Student: The target is a plasmid stabilization protein from Helicobacter: MVVCYSSEFIEQLANIVSFIAQDNQTRADEFSSTLKQKIETIAQMPYRFRQNPILQDKNIRDLIYKGYVVVFAISQDTITILGIFKHNIWKPESLDNKT

The starting binder is a nanobody: QVQLQESGGGLVQPGSSLRLSCAASGFLFEFFHMHWVRQAPGKGPEWVSIIDDSGKETNYATSVKGRFSISRDNPSKTLYLQMNSLRPEDSAVYYCARAYHSYPPLSPEDLEGLYRGQGTQVTVSS

Structure prediction before any mutation:
Amino acid sequence: MVVCYSSEFIEQLANIVSFIAQDNQTRADEFSSTLKQKIETIAQMPYRFRQNPILQDKNIRDLIYKGYVVVFAISQDTITILGIFKHNIWKPESLDNKT
Amino acid sequence: QVQLQESGGGLVQPGSSLRLSCAASGFLFEFFHMHWVRQAPGKGPEWVSIIDDSGKETNYATSVKGRFSISRDNPSKTLYLQMNSLRPEDSAVYYCARAYHSYPPLSPEDLEGLYRGQGTQVTVSS
């Protein structure tokens, strides 16, 4: 299984890292490197991650890290990292398709 | 802003070794495949090597296989190219380049889509 990072995830993570770097560059670097290490373990047992929101798609799973939710999709040969969001920011995405 | 700064080039004799470095900033270096590309005077760009985001997988142009070794250090955000057994035909400006995105597979991708630095001159004389 291969881990693929979406451009949306990369942009969202870059924003988080920049926010942390305003306070402490070392913590920003540690945040991204540790998160990457944890994400790379998903491929070993992707369905063990139970922090999925209650959606109608069991192939969409969550990894929780330092108050952030990393959402990923499982397919046959690929783990796709869809995005990263701050914990407790929940919106029903189906209600608003506008930018 | 994305910045790539190559260094380590120079004038050397055939059979010599050089190690090129590329310092990266302004992007999440550890999430991108990285390339080396070279361009000789009057010629188009030539792909040299690729390394994946984690540094585990590499590939090389046939012309440099067995002589060149690509590596990276993600904590220091630095890409390297060890060049051994240099030949006059290796003379070129060498560029490090960020892949279009962190997406597999490892291939000598479309060179037009790569963001690259300023380059470092390598000259292998006589």

Where do they meet?

Tutor: On a target surface built from helices and strands. Numbering runs sequentially along each chain, without an antibody scheme. In the binder's CDR1 loop, Leu28, Phe31 and Phe32 cover a largely hydrophobic patch, while Glu30 hydrogen-bonds to target Ser32. Asp53 in CDR2 pairs with target Lys36, and Tyr103 in CDR3 rests against target Cys4. Every structure and outcome here is predicted; none comes from measurement.

Student: What does Phe31Asp do in CDR1?

Tutor: It is predicted to be very harmful. Phe31 nestles against target Tyr5, Phe9, Ile10, Leu13 and Lys36, whereas the variant cannot be placed reliably. Burying a short, charged side chain in that greasy patch is probably costly.

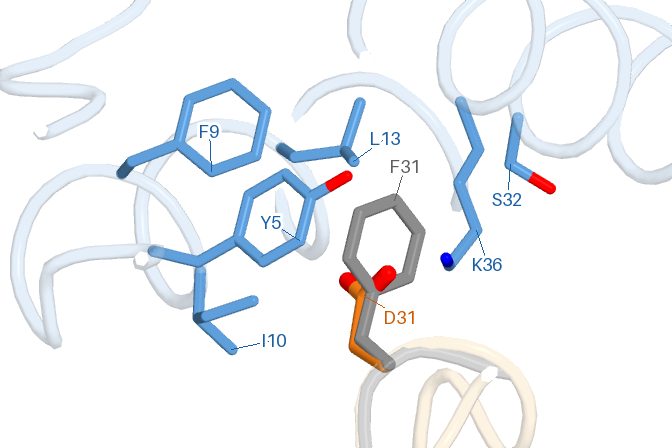
Phe31Asp is laid onto the earlier pose near target Tyr5, Phe9, Ile10 and Leu13, with the old side chain gray, the new one orange and target residues blue. Only one of the repeated predictions is pictured each time, with dashes for its possible hydrogen bonds; the text counts only contacts that most of the models share.

Student: And the uncharged Phe31Asn?

Tutor: This also ranks far worse, with no dependable binding arrangement. Charge alone therefore seems not to be the problem: both polar replacements lack the ring's broad hydrophobic surface.

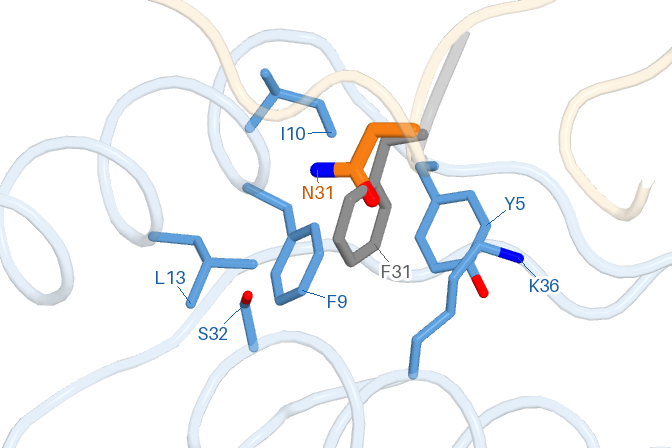
Phe31Asn is laid onto the earlier pose near target Tyr5, Phe9, Ile10 and Leu13.

Student: What about Asp53Ser in CDR2?

Tutor: It is predicted to impair binding severely. Asp53 forms a salt bridge with target Lys36, despite lying near the negative target Glu40. With serine, the docking becomes uncertain, suggesting that the attraction outweighs the repulsion.

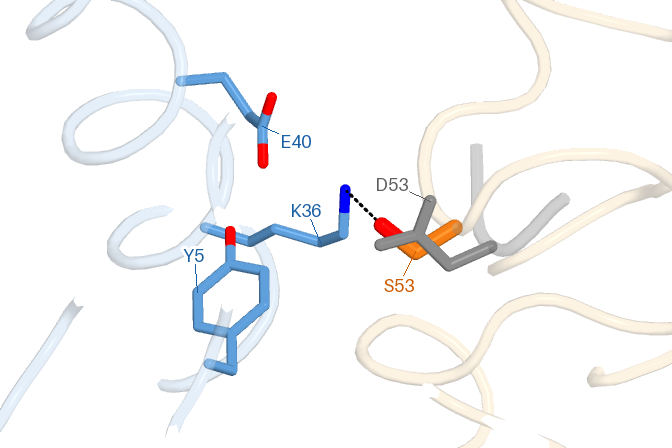
Asp53Ser is shown with target Tyr5, Lys36 and Glu40.

Student: And a larger residue, Asp53Tyr?

Tutor: That ranks far worse too. No trustworthy pose emerges, so aromatic bulk apparently cannot substitute for the charge pairing with target Lys36.

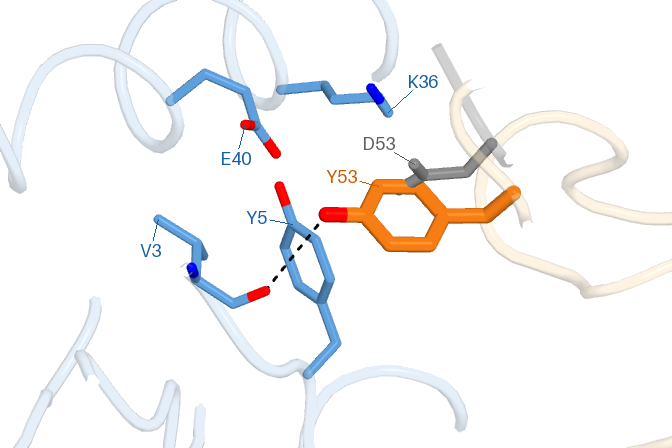
Asp53Tyr is shown with target Val3, Tyr5, Lys36 and Glu40.

Student: How does Leu28Val in CDR1 fare?

Tutor: The variant is predicted to bind much more weakly. Leu28 lies against Leu13, Ala14 and Val17 on a target helix. Valine is hydrophobic but shorter, and may not span that patch, although its placement is too uncertain to tell.

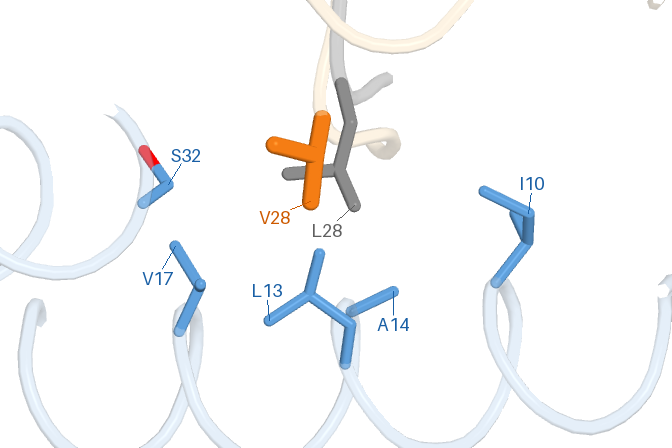
Leu28Val is shown with target Leu13, Ala14 and Val17.

Student: What about Tyr103Met in CDR3?

Tutor: It is predicted to be neutral. The contact with target Cys4 disappears, while the binder's framework Lys77 gains a salt bridge with target Asp29. The ring seems dispensable, but the starting design remains the parent sequence.

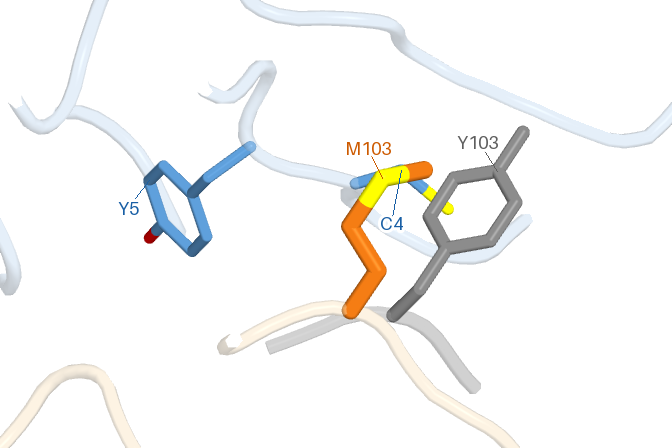
Tyr103Met is shown with target Cys4 and Tyr5.

Student: Suppose Phe31Val, Asp53Tyr, Ser102Arg and Tyr103Ile come together, across all three loops?

Tutor: The combination ranks far worse and has no reliable pose. It removes the Phe31 ring and Asp53 charge, and replaces residues that brush target Tyr5 and rest on Cys4. Asp53Tyr was very harmful alone and might suffice, but the other effects cannot be separated.

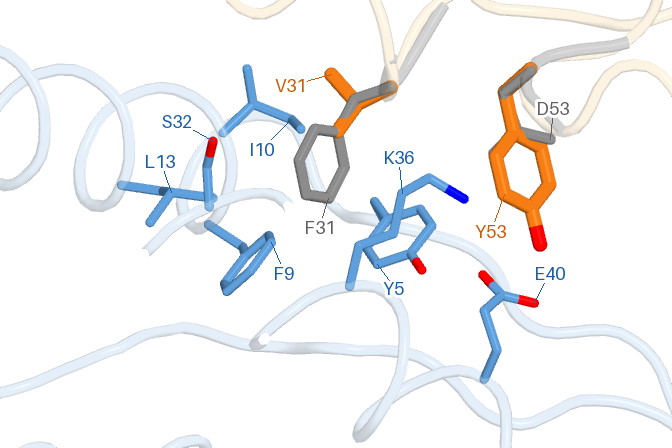
Phe31Val and Asp53Tyr are laid onto the earlier pose near target Tyr5, Phe9, Lys36 and Glu40.

Student: What does Ser54Asn do in CDR2?

Tutor: It is predicted to improve binding. Ser54 has no lasting target contact, whereas asparagine hydrogen-bonds to target Lys36, probably because its amide reaches farther. This variant becomes the parent sequence.

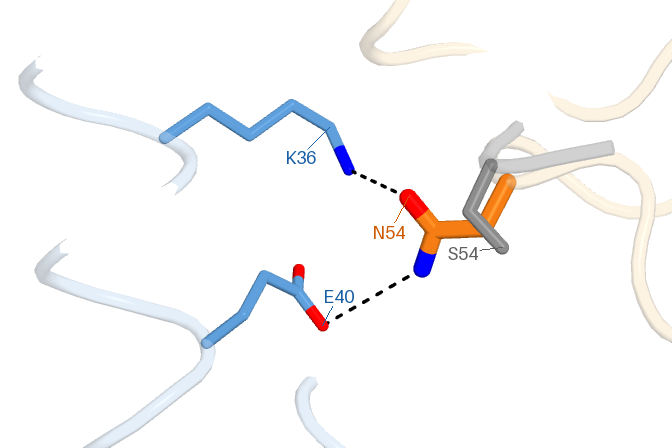
Ser54Asn is shown with target Lys36 and Glu40.

Student: And Tyr103Gly on that background?

Tutor: It ranks about the same and is not kept. In this parent sequence Tyr103 no longer touches the target consistently, and neither does glycine, so there is presumably little to lose.

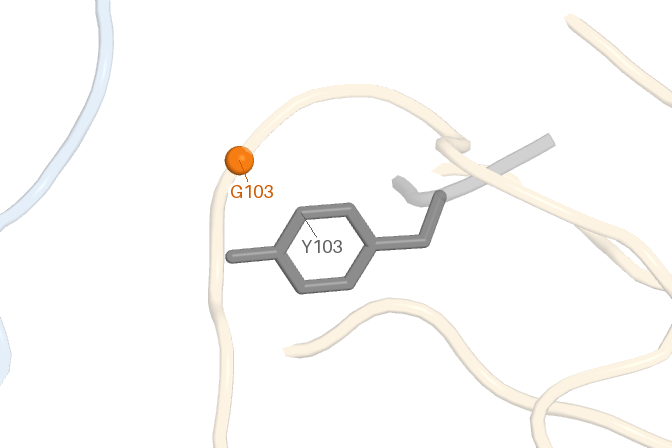
Tyr103Gly is shown with the old binder laid onto the new pose and no target residue close enough to draw.

Student: What about His101Met, also in CDR3?

Tutor: The mutation is predicted to be deleterious and is dropped. Neither residue steadily engages the target, so the contacts do not explain the result.

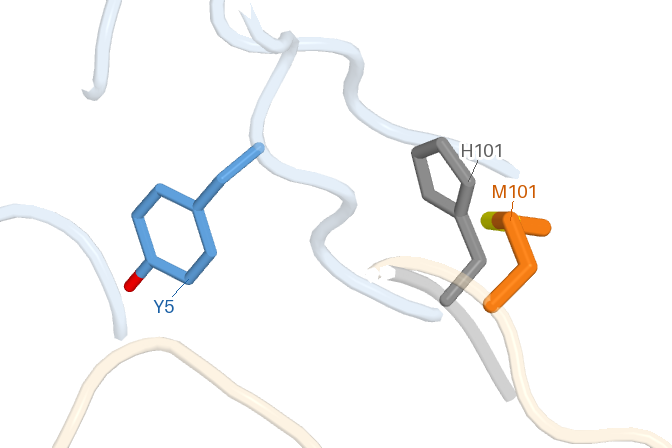
His101Met is shown with target Tyr5.

Student: What if His33Asn in CDR1 accompanies Tyr100Lys, Tyr103Gly and Asp110Ser in CDR3?

Tutor: Together they are predicted to be beneficial, and all enter the parent sequence. None of these positions holds a steady target contact before or after. Elsewhere, binder Glu30 settles against target Ser33, and binder Lys77 forms a salt bridge with target Asp29. The effect may be indirect, through loop shape, and no single mutation can take the credit.

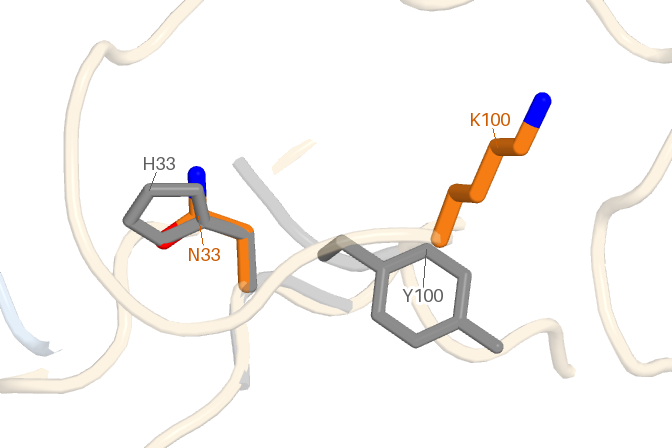
Tyr100Lys and His33Asn are shown with the old binder laid onto the new pose and no target residue close enough to draw.

Student: How does Leu28Val fare in this parent sequence?

Tutor: It ranks worse, though less drastically than before. Valine still meets target Leu13 and Ala14 but misses Val17, and binder Glu30 loses its packing against target Ser33. Leucine stays; its reach appears to matter.

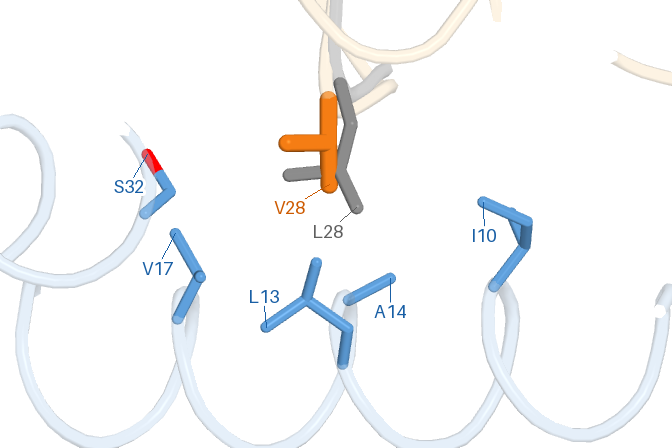
Leu28Val is shown beside target Leu13, Ala14 and Val17.

Student: And Phe31Leu?

Tutor: Weaker binding is predicted, so phenylalanine stays. Leucine retains target Tyr5 and Lys36 but loses Phe9, Ile10 and Leu13, and binder Glu30 again slips off target Ser33. Hydrophobicity seems insufficient without the ring's size and shape.

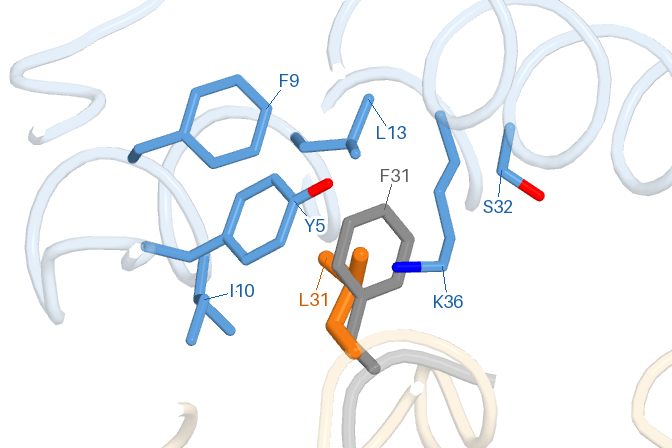
Phe31Leu is shown with target Tyr5, Phe9, Ile10, Leu13 and Lys36.

Student: What about Asp53Gln?

Tutor: It is predicted to be harmful and is not adopted. The salt bridge gives way to glancing contact with target Tyr5 and Lys36. As with serine and tyrosine, the missing negative charge is the likely cause.

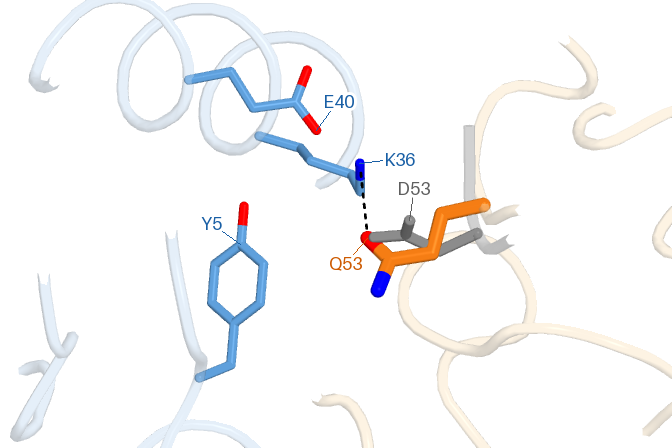
Asp53Gln is shown with target Tyr5, Lys36 and Glu40.

Student: What does Pro104Gly do in CDR3?

Tutor: This variant is predicted to bind more tightly and becomes the parent sequence. Proline makes no steady contact, but glycine forms a backbone-to-backbone hydrogen bond with target Val3. Binder Ser102 gains the same kind of bond with target Tyr5 and packs against it, while binder Asp53 now also packs against target Lys36. Proline restricts the backbone and lacks an amide hydrogen, so glycine plausibly frees the loop to pair with the target strand.

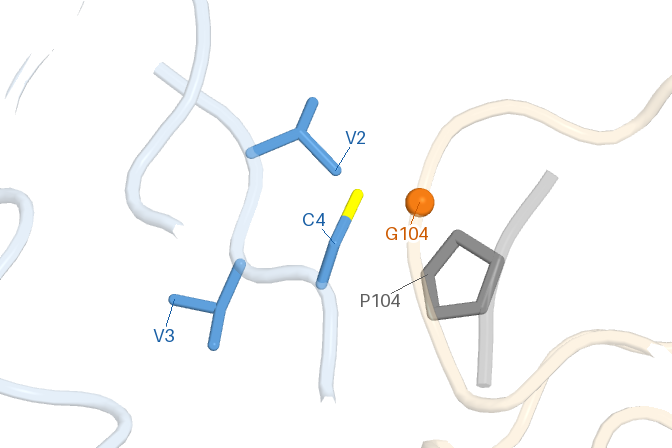
Pro104Gly is shown with target Val2, Val3 and Cys4.

Student: And Glu30Asp, Asp53Ile, Asn54Ser and Ser102Arg together?

Tutor: They are predicted to impair binding greatly. In the parent sequence, Glu30 hydrogen-bonds to target Ser32 and the Ser33 backbone; the shorter aspartate keeps only the packing against Lys36. Ile53 lies against target Tyr5 and Lys36 without a salt bridge. Ser54 loses the hydrogen bonds that Asn54 by now makes to both target Lys36 and Glu40, and binder Lys77 parts from target Asp29.

Arg102 keeps the backbone pairing, adds a hydrogen bond to the target Tyr5 backbone and extends its packing to target Ser6 and Ser7. The polar losses probably outweigh those gains, though blame cannot be assigned individually.

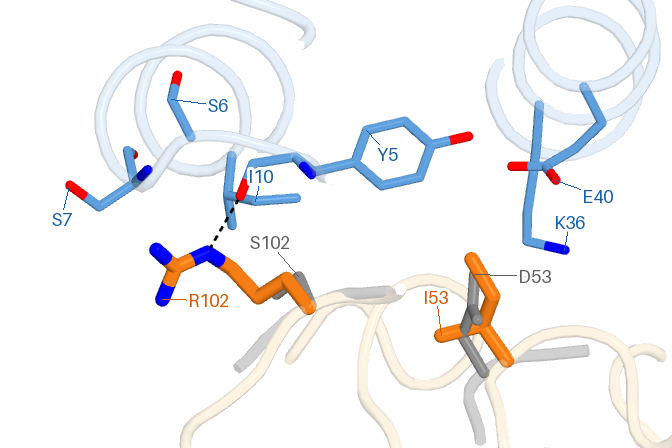
Ser102Arg and Asp53Ile are shown with target Tyr5, Ser6, Ser7, Ile10, Lys36 and Glu40.

Student: Which design ranks best overall?

Tutor: The one carrying His33Asn, Ser54Asn, Tyr100Lys, Tyr103Gly, Pro104Gly and Asp110Ser. It ranks far better than the start, with a confidently predicted interface: QVQLQESGGGLVQPGSSLRLSCAASGFLFEFFNMHWVRQAPGKGPEWVSIIDDNGKETNYATSVKGRFSISRDNPSKTLYLQMNSLRPEDSAVYYCARAKHSGGPLSPESLEGLYRGQGTQVTVSS

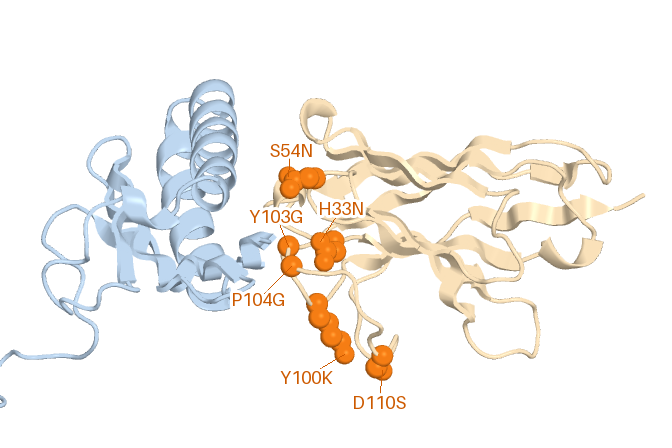
The final complex shows the target in pale blue and the binder in pale orange, with side chains that differ from the start as orange spheres.

Student: What does this target want from a binder?

Tutor: The predictions favor a hydrophobic center in CDR1: an aromatic Phe31 against target Tyr5, Phe9, Ile10 and Leu13, a Leu28 long enough to reach target Val17, and Phe32 on target Ile10.

Beside it, they favor a negative Asp53 for target Lys36 and an Asn54 amide for target Lys36 and Glu40. Binder Glu30 bonds to target Ser32 and Ser33, and binder Lys77 pairs with target Asp29, though neither they nor Phe32 are tested in isolation. In CDR3, the preference is for a backbone that can pair with the target strand, Ser102 with Tyr5 and Gly104 with Val3, while the side chain at 103 seems expendable.

They argue against polar or smaller residues at binder position 31, shortening Leu28, removing the charge at 53, methionine at 101 and proline at 104.